The target is a CSN8/PSMD8/EIF3K domain-containing protein from Pleistophoridae.

Target sequence: MKTSEIENIENKCIESMRNNDLEQFQYNFNMVKHQYNTTKTSVSTFVKACELMILLSTDFLAYLYFLETLDYEDINNEHIMFVLGIERLMTEENVALINQQLGKYKEWDGCIRSIIKALESKDSRFKMEQINVAAEPAEHSPLQTIKDCILFSKNFNKI

Starting minibinder: MLTEKQKKVLEKLMNAIEELGKETGNSEYDKFYKRAQKIYETGRAFKIRFINVMKTLEEFLSQ

This is the structural model for those sequences.
């Protein structure tokens, strides 16, 4: 697919978000998503962030699957970091802080309001079943364990 | 799906976070515990989510 064709489809994706037409977004995104394996455009990371935001508000497992496809350059992008921040606040069940995020990216306010509504109603689609993790004897101090984990995370080449 | 190594790293992290929460009385550690637990339970996007937890935990500890 030529870059000009990709950009045309991306413009349709962005227009869909402005109109809060998630079905139209998904249709256009599905036409272009495989091109992102080899092609980057000026807006490709923003379009990916839009897909993540939609999935975060509608289908958490699909969100995780798409999140796995991001490369290192995408992770550091401000839009991707914002979506990860919303996921964090959802895990913490911090509705007040999620509400404070409204207005920063107007294209996403619809998705964020859906997330807030689901959390306030305690909708099961945003809850994970708790699994008890067996405690293991510590070999070092807790701080040393965390420092080791930090170093481990910094050695994930090409996330 | 998490590898056995990834599961063990998360278990060690969660135990360390829990112990620091008890030692310090700081309820912010409960939030880090929940985030690590969510990665363990869902088993997806380990690298991205683990990096994000560790980055914010490092920032928290440096305060």
């Amino acid at each position: 697919m030529k870059t000009s064709e990709i950009e045309n489809i991306e413009n349709k994706c962005i227009e869909s978000m402005r109109n809060n037409d998630l079905e139209q977004f998904q249709y256009n995104f599905n036409m272009v998503k495989h091109q992102y394996n080899t092609t980057k455009t000026s807006v490709s990371t923003f379009v990916k962030a839009c897909e993540l935001m939609i999935l975060l508000s509608t289908d958490f497992l699909a969100y995780l699957y798409f999140l796995e496809t991001l490369d290192y350059e995408d992770i550091n992008n401000e839009h991707i970091m914002f979506v990860l921040g919303i996921e964090r606040l959802m895990t913490e069940e911090n509705v007040a802080l999620i509400n404070q995020q409204l207005g920063k990216y107007k294209e996403w306010d619809g998705c964020i309001r859906s997330i807030i509504k689901a959390l306030e109603s305690k909708d099961s689609r945003f809850k994970m079943e708790q699994i008890n993790v067996a405690a293991e004897p510590a070999e070092h101090s807790p701080l040393q364990t965390i420092k080791d984990c930090i170093l481990f995370s910094k050695n994930f080449n090409k996330i | 799906m998490l590898t056995e190594k990834q599961k063990k790293v998360l278990e060690k992290l969660m135990n360390a976070i829990e112990e620091l929460g008890k030692e310090t009385g700081n309820s912010e550690y409960d939030k880090f515990y929940k985030r690590a637990q969510k990665i363990y339970e869902t088993g997806r996007a380990f690298k991205i989510r683990f990096i994000n937890v560790m980055k914010t935990l490092e920032e928290f500890l440096s305060q």

All structures and changes in binding described here come from computation, not from experiment.

Problem: What does R44->M do in the loop between the binder's second and third helices?

Solution: The predicted effect is negative. Both side chains lie against target L64 and Y65, but methionine loses arginine's hydrogen bond to Y65 and its contact with E68. A positive, polar tip probably suits this acidic neighbor better.

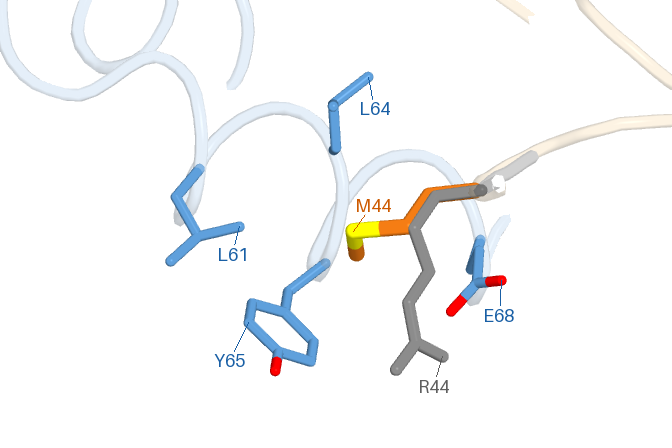
R44->M (old side chain gray, new orange) beside target L64, Y65 and E68 (blue). Here and below, any dashes link polar atoms that lie close in one sampled model; the text follows the consensus of the predictions, so the two can differ.

Problem: How does N52->F, in helix 3, affect the starting design?

Solution: It brings a predicted gain. Asparagine has no steady partner, whereas phenylalanine reaches target M81, L84, G85 and R88, probably burying unused nonpolar surface. This mutant becomes the best design so far.

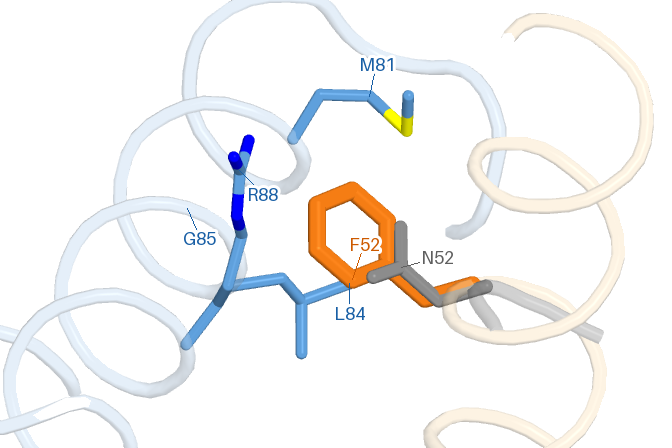
N52->F with target M81, L84, G85 and R88.

Problem: What follows from adding K38->E + R44->Q + R49->E + M54->L?

Solution: The predicted loss is large, and the binder cannot be placed reliably. Binder R44 and R49 previously formed salt bridges with target E68 and E87. Removing those positive charges and adding acids plausibly causes repulsion, though no substitution is isolated.

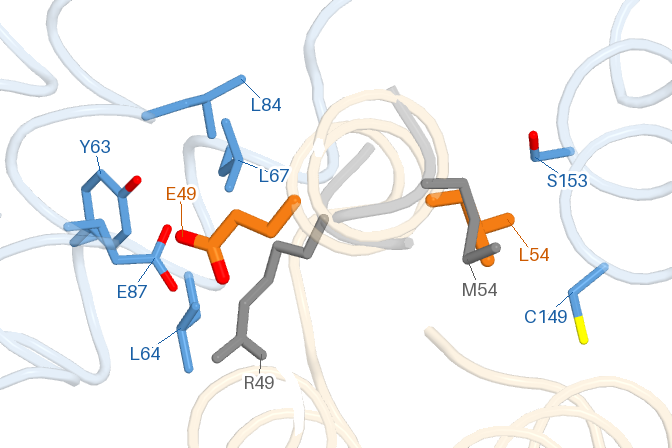
M54->L and R49->E, overlaid on the earlier pose, with target L67, E87, C149 and S153.

Problem: How does K38->P + Y40->M + F46->I + E58->Q fare?

Solution: It is predicted to diminish binding greatly, leaving no trustworthy model of the complex. Proline may disrupt helix 2, the binder's aromatic contacts with target I131, F152 and F156 are removed, and glutamine cannot replace the salt bridge to target K154. Any of these could matter.

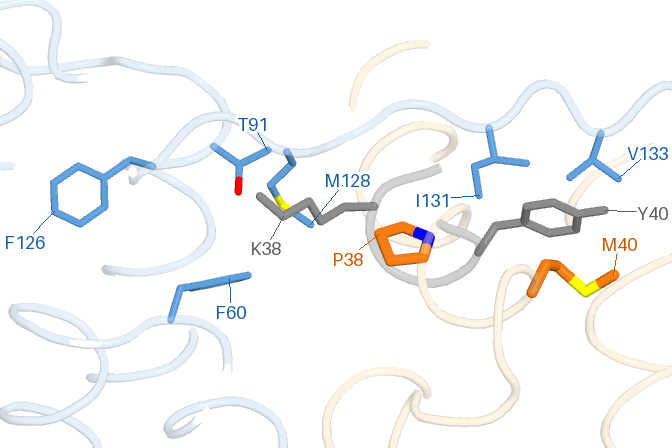
K38->P and Y40->M with target F60, T91, M128 and I131.

Problem: What happens with K34->S + E58->Y + L61->V, across helices 2 and 3?

Solution: The predicted effect is strongly negative. Tyrosine keeps contact with target I150 but loses the salt bridge to K154, and the shorter valine only grazes L143, which leucine covered. Position 34 is marginal either way, so helix 3 is the likelier cause.

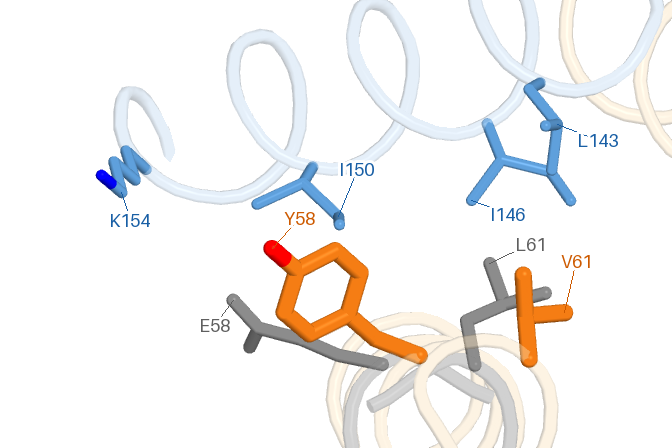
E58->Y and L61->V with target L143, I146, I150 and K154.

Problem: What is the effect of E19->K + F52->I + K55->L?

Solution: Predicted binding is about the same, and the mutant is set aside. Isoleucine retains target M81 and L84 but not G85 or R88, leucine loses a hydrogen bond to N76, and position 19 still meets P142. New contacts from binder F46 and K47 to target I159 may compensate.

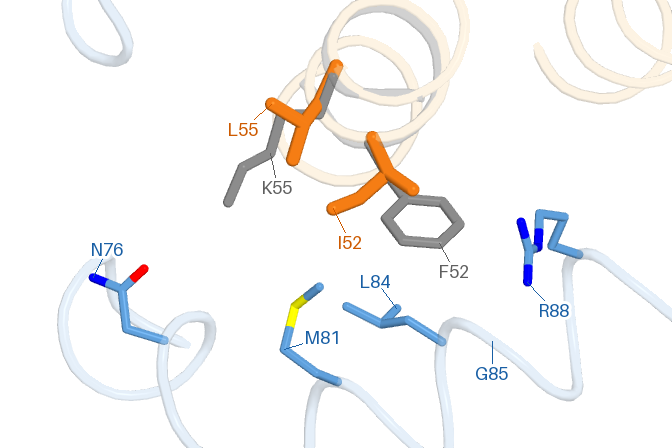
F52->I and K55->L with target N76, M81, L84 and R88.

Problem: What do the aromatic substitutions L20->F + K47->W + F52->Y do?

Solution: The predicted effect is neutral, so none is kept. Tyrosine covers the same patch as phenylalanine, W47 adds target Y72, and F20 adds target I146. Binder A16, F46 and F50 lose contacts, however, perhaps offsetting the extra packing.

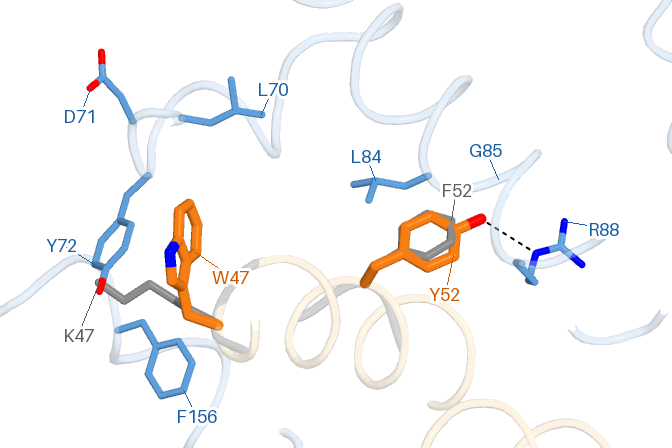
F52->Y and K47->W with target Y72, L84, R88 and F156.

Problem: How does K38->R, in helix 2, compare?

Solution: Predicted binding hardly moves, and lysine stays. Both long, positive side chains rest on target F60, T91 and M128, which suggests they do the same job.

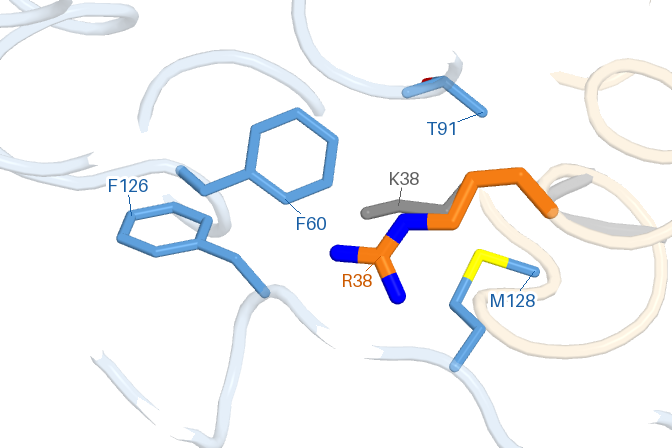
K38->R with target F60, T91 and M128.

Problem: What does E23->I do in helix 1?

Solution: There is no clear predicted change, and glutamate stays. Either residue merely brushes target P142, so a hydrophobic side chain probably finds little to bury.

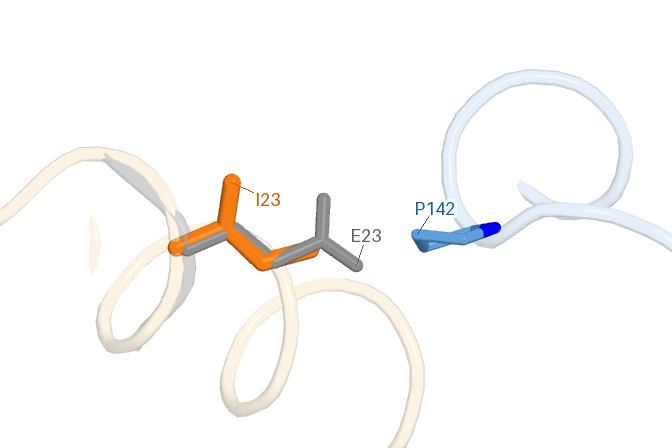
E23->I with target P142.

Problem: What comes of K31->T + K47->L + F50->M?

Solution: The result is a large predicted loss. Positions 31 and 47 keep their target partners, E92 and F156. Binder F50 spanned target C149, F152, S153 and F156, but methionine reaches only F156, making the missing ring the leading suspect.

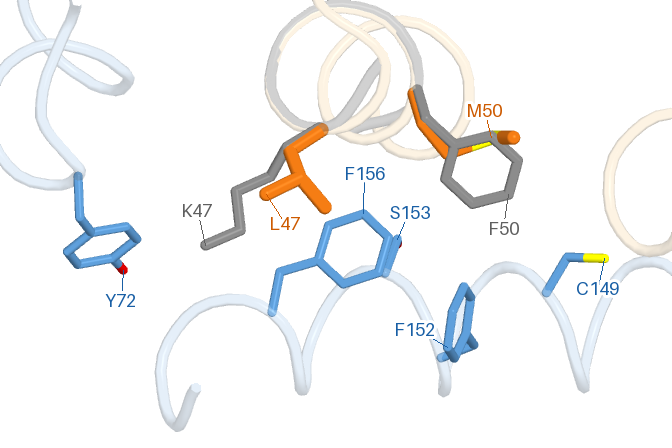
F50->M and K47->L with target C149, F152, S153 and F156.

Problem: How does the binder respond to A16->L + L20->I + K38->Q + E58->N?

Solution: This mutant is predicted to diminish binding. L16 finds no new partners, I20 trades target L143 for I146, and Q38 gains a hydrogen bond to T91 but leaves F60. N58 loses the salt bridge to target K154, one plausible cost among several.

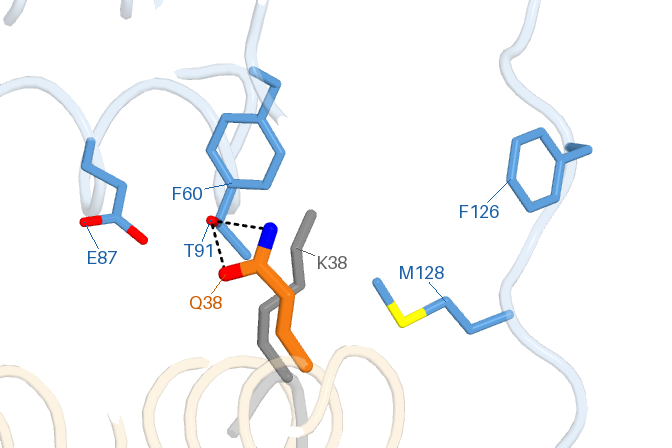
K38->Q with target F60, T91 and M128.

Problem: What about M54->I alone, in helix 3?

Solution: The predicted effect is negative. Isoleucine keeps target C149 and I150 but loses S153, and the salt bridge from binder E58 to target K154 disappears. Branching near the backbone may fit less well than flexible methionine, shifting the helix.

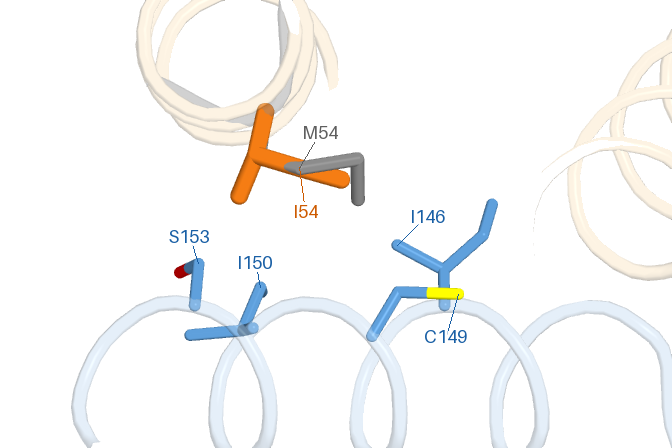
M54->I with target C149, I150 and S153.

Problem: What does V9->I change in helix 1?

Solution: It is predicted to boost binding and is carried forward. Both residues touch target F152, and the extra carbon may improve the fit. Elsewhere, binder F46 moves from target F152 and F156 to I159, so the contacts offer no simple explanation.

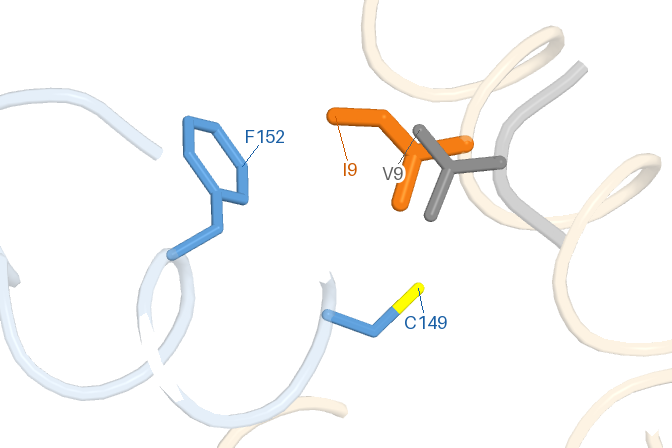
V9->I with target C149 and F152.

Problem: What happens when K31->L + A45->G + K55->R is added?

Solution: A predicted gain makes this the best design so far. R55 hydrogen-bonds to target N76, where lysine lay against M81. Loop residue G45 gives up target L67 but keeps its backbone hydrogen bond to E68, and L31 still meets E92. The arginine's bond or glycine's flexibility may help, but neither is tested alone.

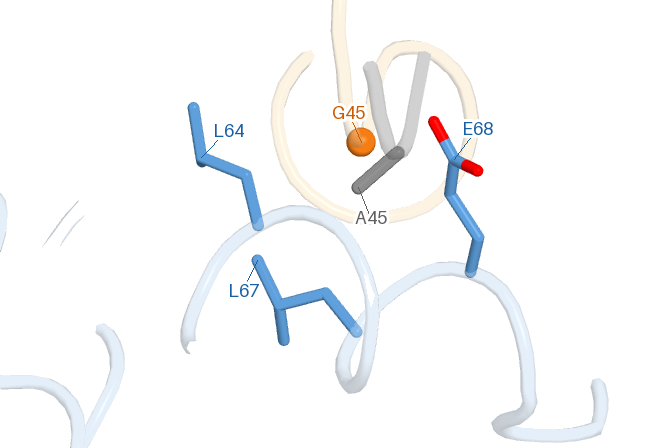
A45->G with target L64, L67 and E68.

Problem: How does Q37->L fare in helix 2?

Solution: Predicted binding is essentially unchanged, and the mutant is not kept. Glutamine skims target Q130 and I131, while leucine skims M128 and I131, apparently too lightly to matter.

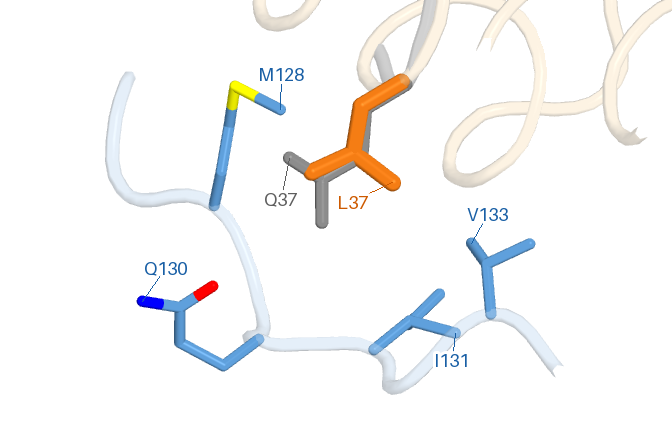
Q37->L with target M128, Q130 and I131.

Problem: What is the effect of E11->R + L20->Q + Q37->L + V53->L?

Solution: The predicted effect is positive, and all are carried forward. R11 forms a salt bridge with target E136, which binder K12 and N15 now also reach. Q20 keeps target L143 and I146 but leaves P142, L37 settles against M128, and position 53 still has no steady partner. The charge reversal is an appealing explanation, but it is not isolated.

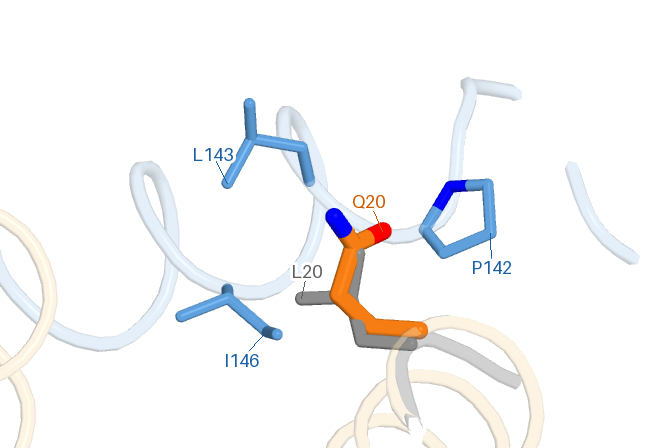
L20->Q with target P142, L143 and I146.

Problem: What results from E19->Q + R49->Y + F50->Y?

Solution: There is a predicted loss. Y49 replaces the salt bridge to target E87 with a hydrogen bond. Y50 bonds to the backbone of target C149 and trades F152 for F156, while Q19 stays on P142. The new hydrogen bonds may not repay the lost charge pairing and altered packing.

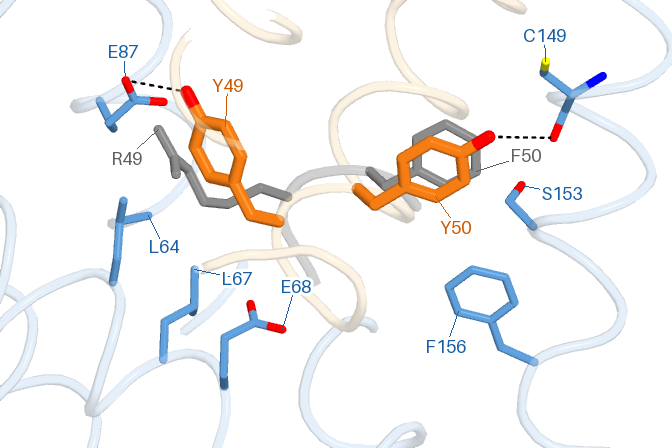
R49->Y and F50->Y with target L67, E87, C149 and F156.

Problem: How does R44->K + K47->Y + E58->Y compare?

Solution: It is predicted to diminish binding sharply, with no dependable placement of the binder. Lysine keeps the charge facing target E68 but has less reach, Y47 puts a ring where lysine met F156 and I159, and Y58 cannot form the salt bridge to K154. Their separate effects are unknown.

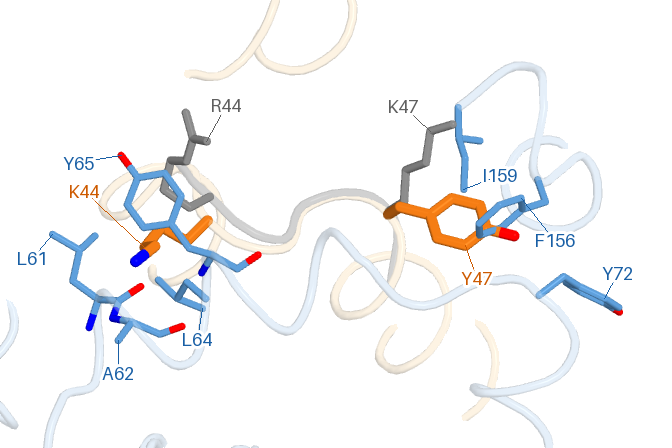
K47->Y and R44->K, overlaid on the earlier pose, with target Y65, F156 and I159.

The best design overall carries V9->I + E11->R + L20->Q + K31->L + Q37->L + A45->G + N52->F + V53->L + K55->R. Its interface is modelled with confidence, and its predicted binding is far better than that of the starting design.

Final sequence: MLTEKQKKILRKLMNAIEEQGKETGNSEYDLFYKRALKIYETGRGFKIRFIFLMRTLEEFLSQ

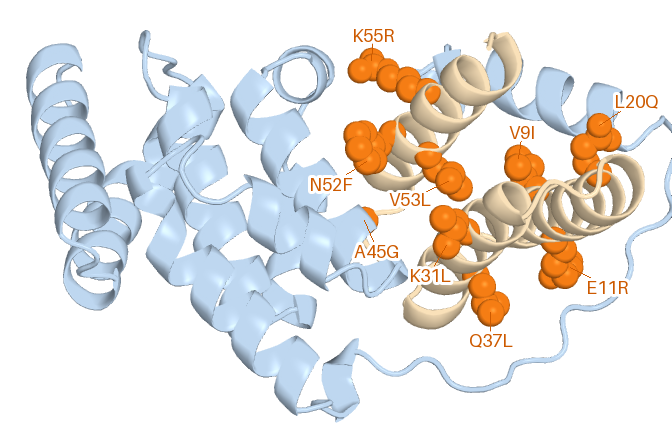
The final complex, with the target pale blue, the binder pale orange and side chains that differ from the start as orange spheres.

The predictions favor a binder whose third helix covers two largely nonpolar target patches. On the patch around target L67, I75 and L84, they favor hydrophobic I48 and a bulky residue at 52, with phenylalanine the only one tested alone. Along target C149 to F156, they favor phenylalanine at binder position 50, flexible methionine at 54 and isoleucine at 9, with L57 and L61 extending the packing to target I146 and L143.

Around these patches, the predictions favor complementary charges: binder R44 with target E68, R49 with E87, E58 with K154 and, more tentatively, R11 with E136. Position 38 accepts lysine or arginine. Every mutant replacing R44, R49 or E58 shows a predicted loss, although only R44 is changed alone. The predictions therefore argue against breaking these pairs, replacing F50 or putting isoleucine at 54, and they show little reward for hydrophobic residues that only brush the target.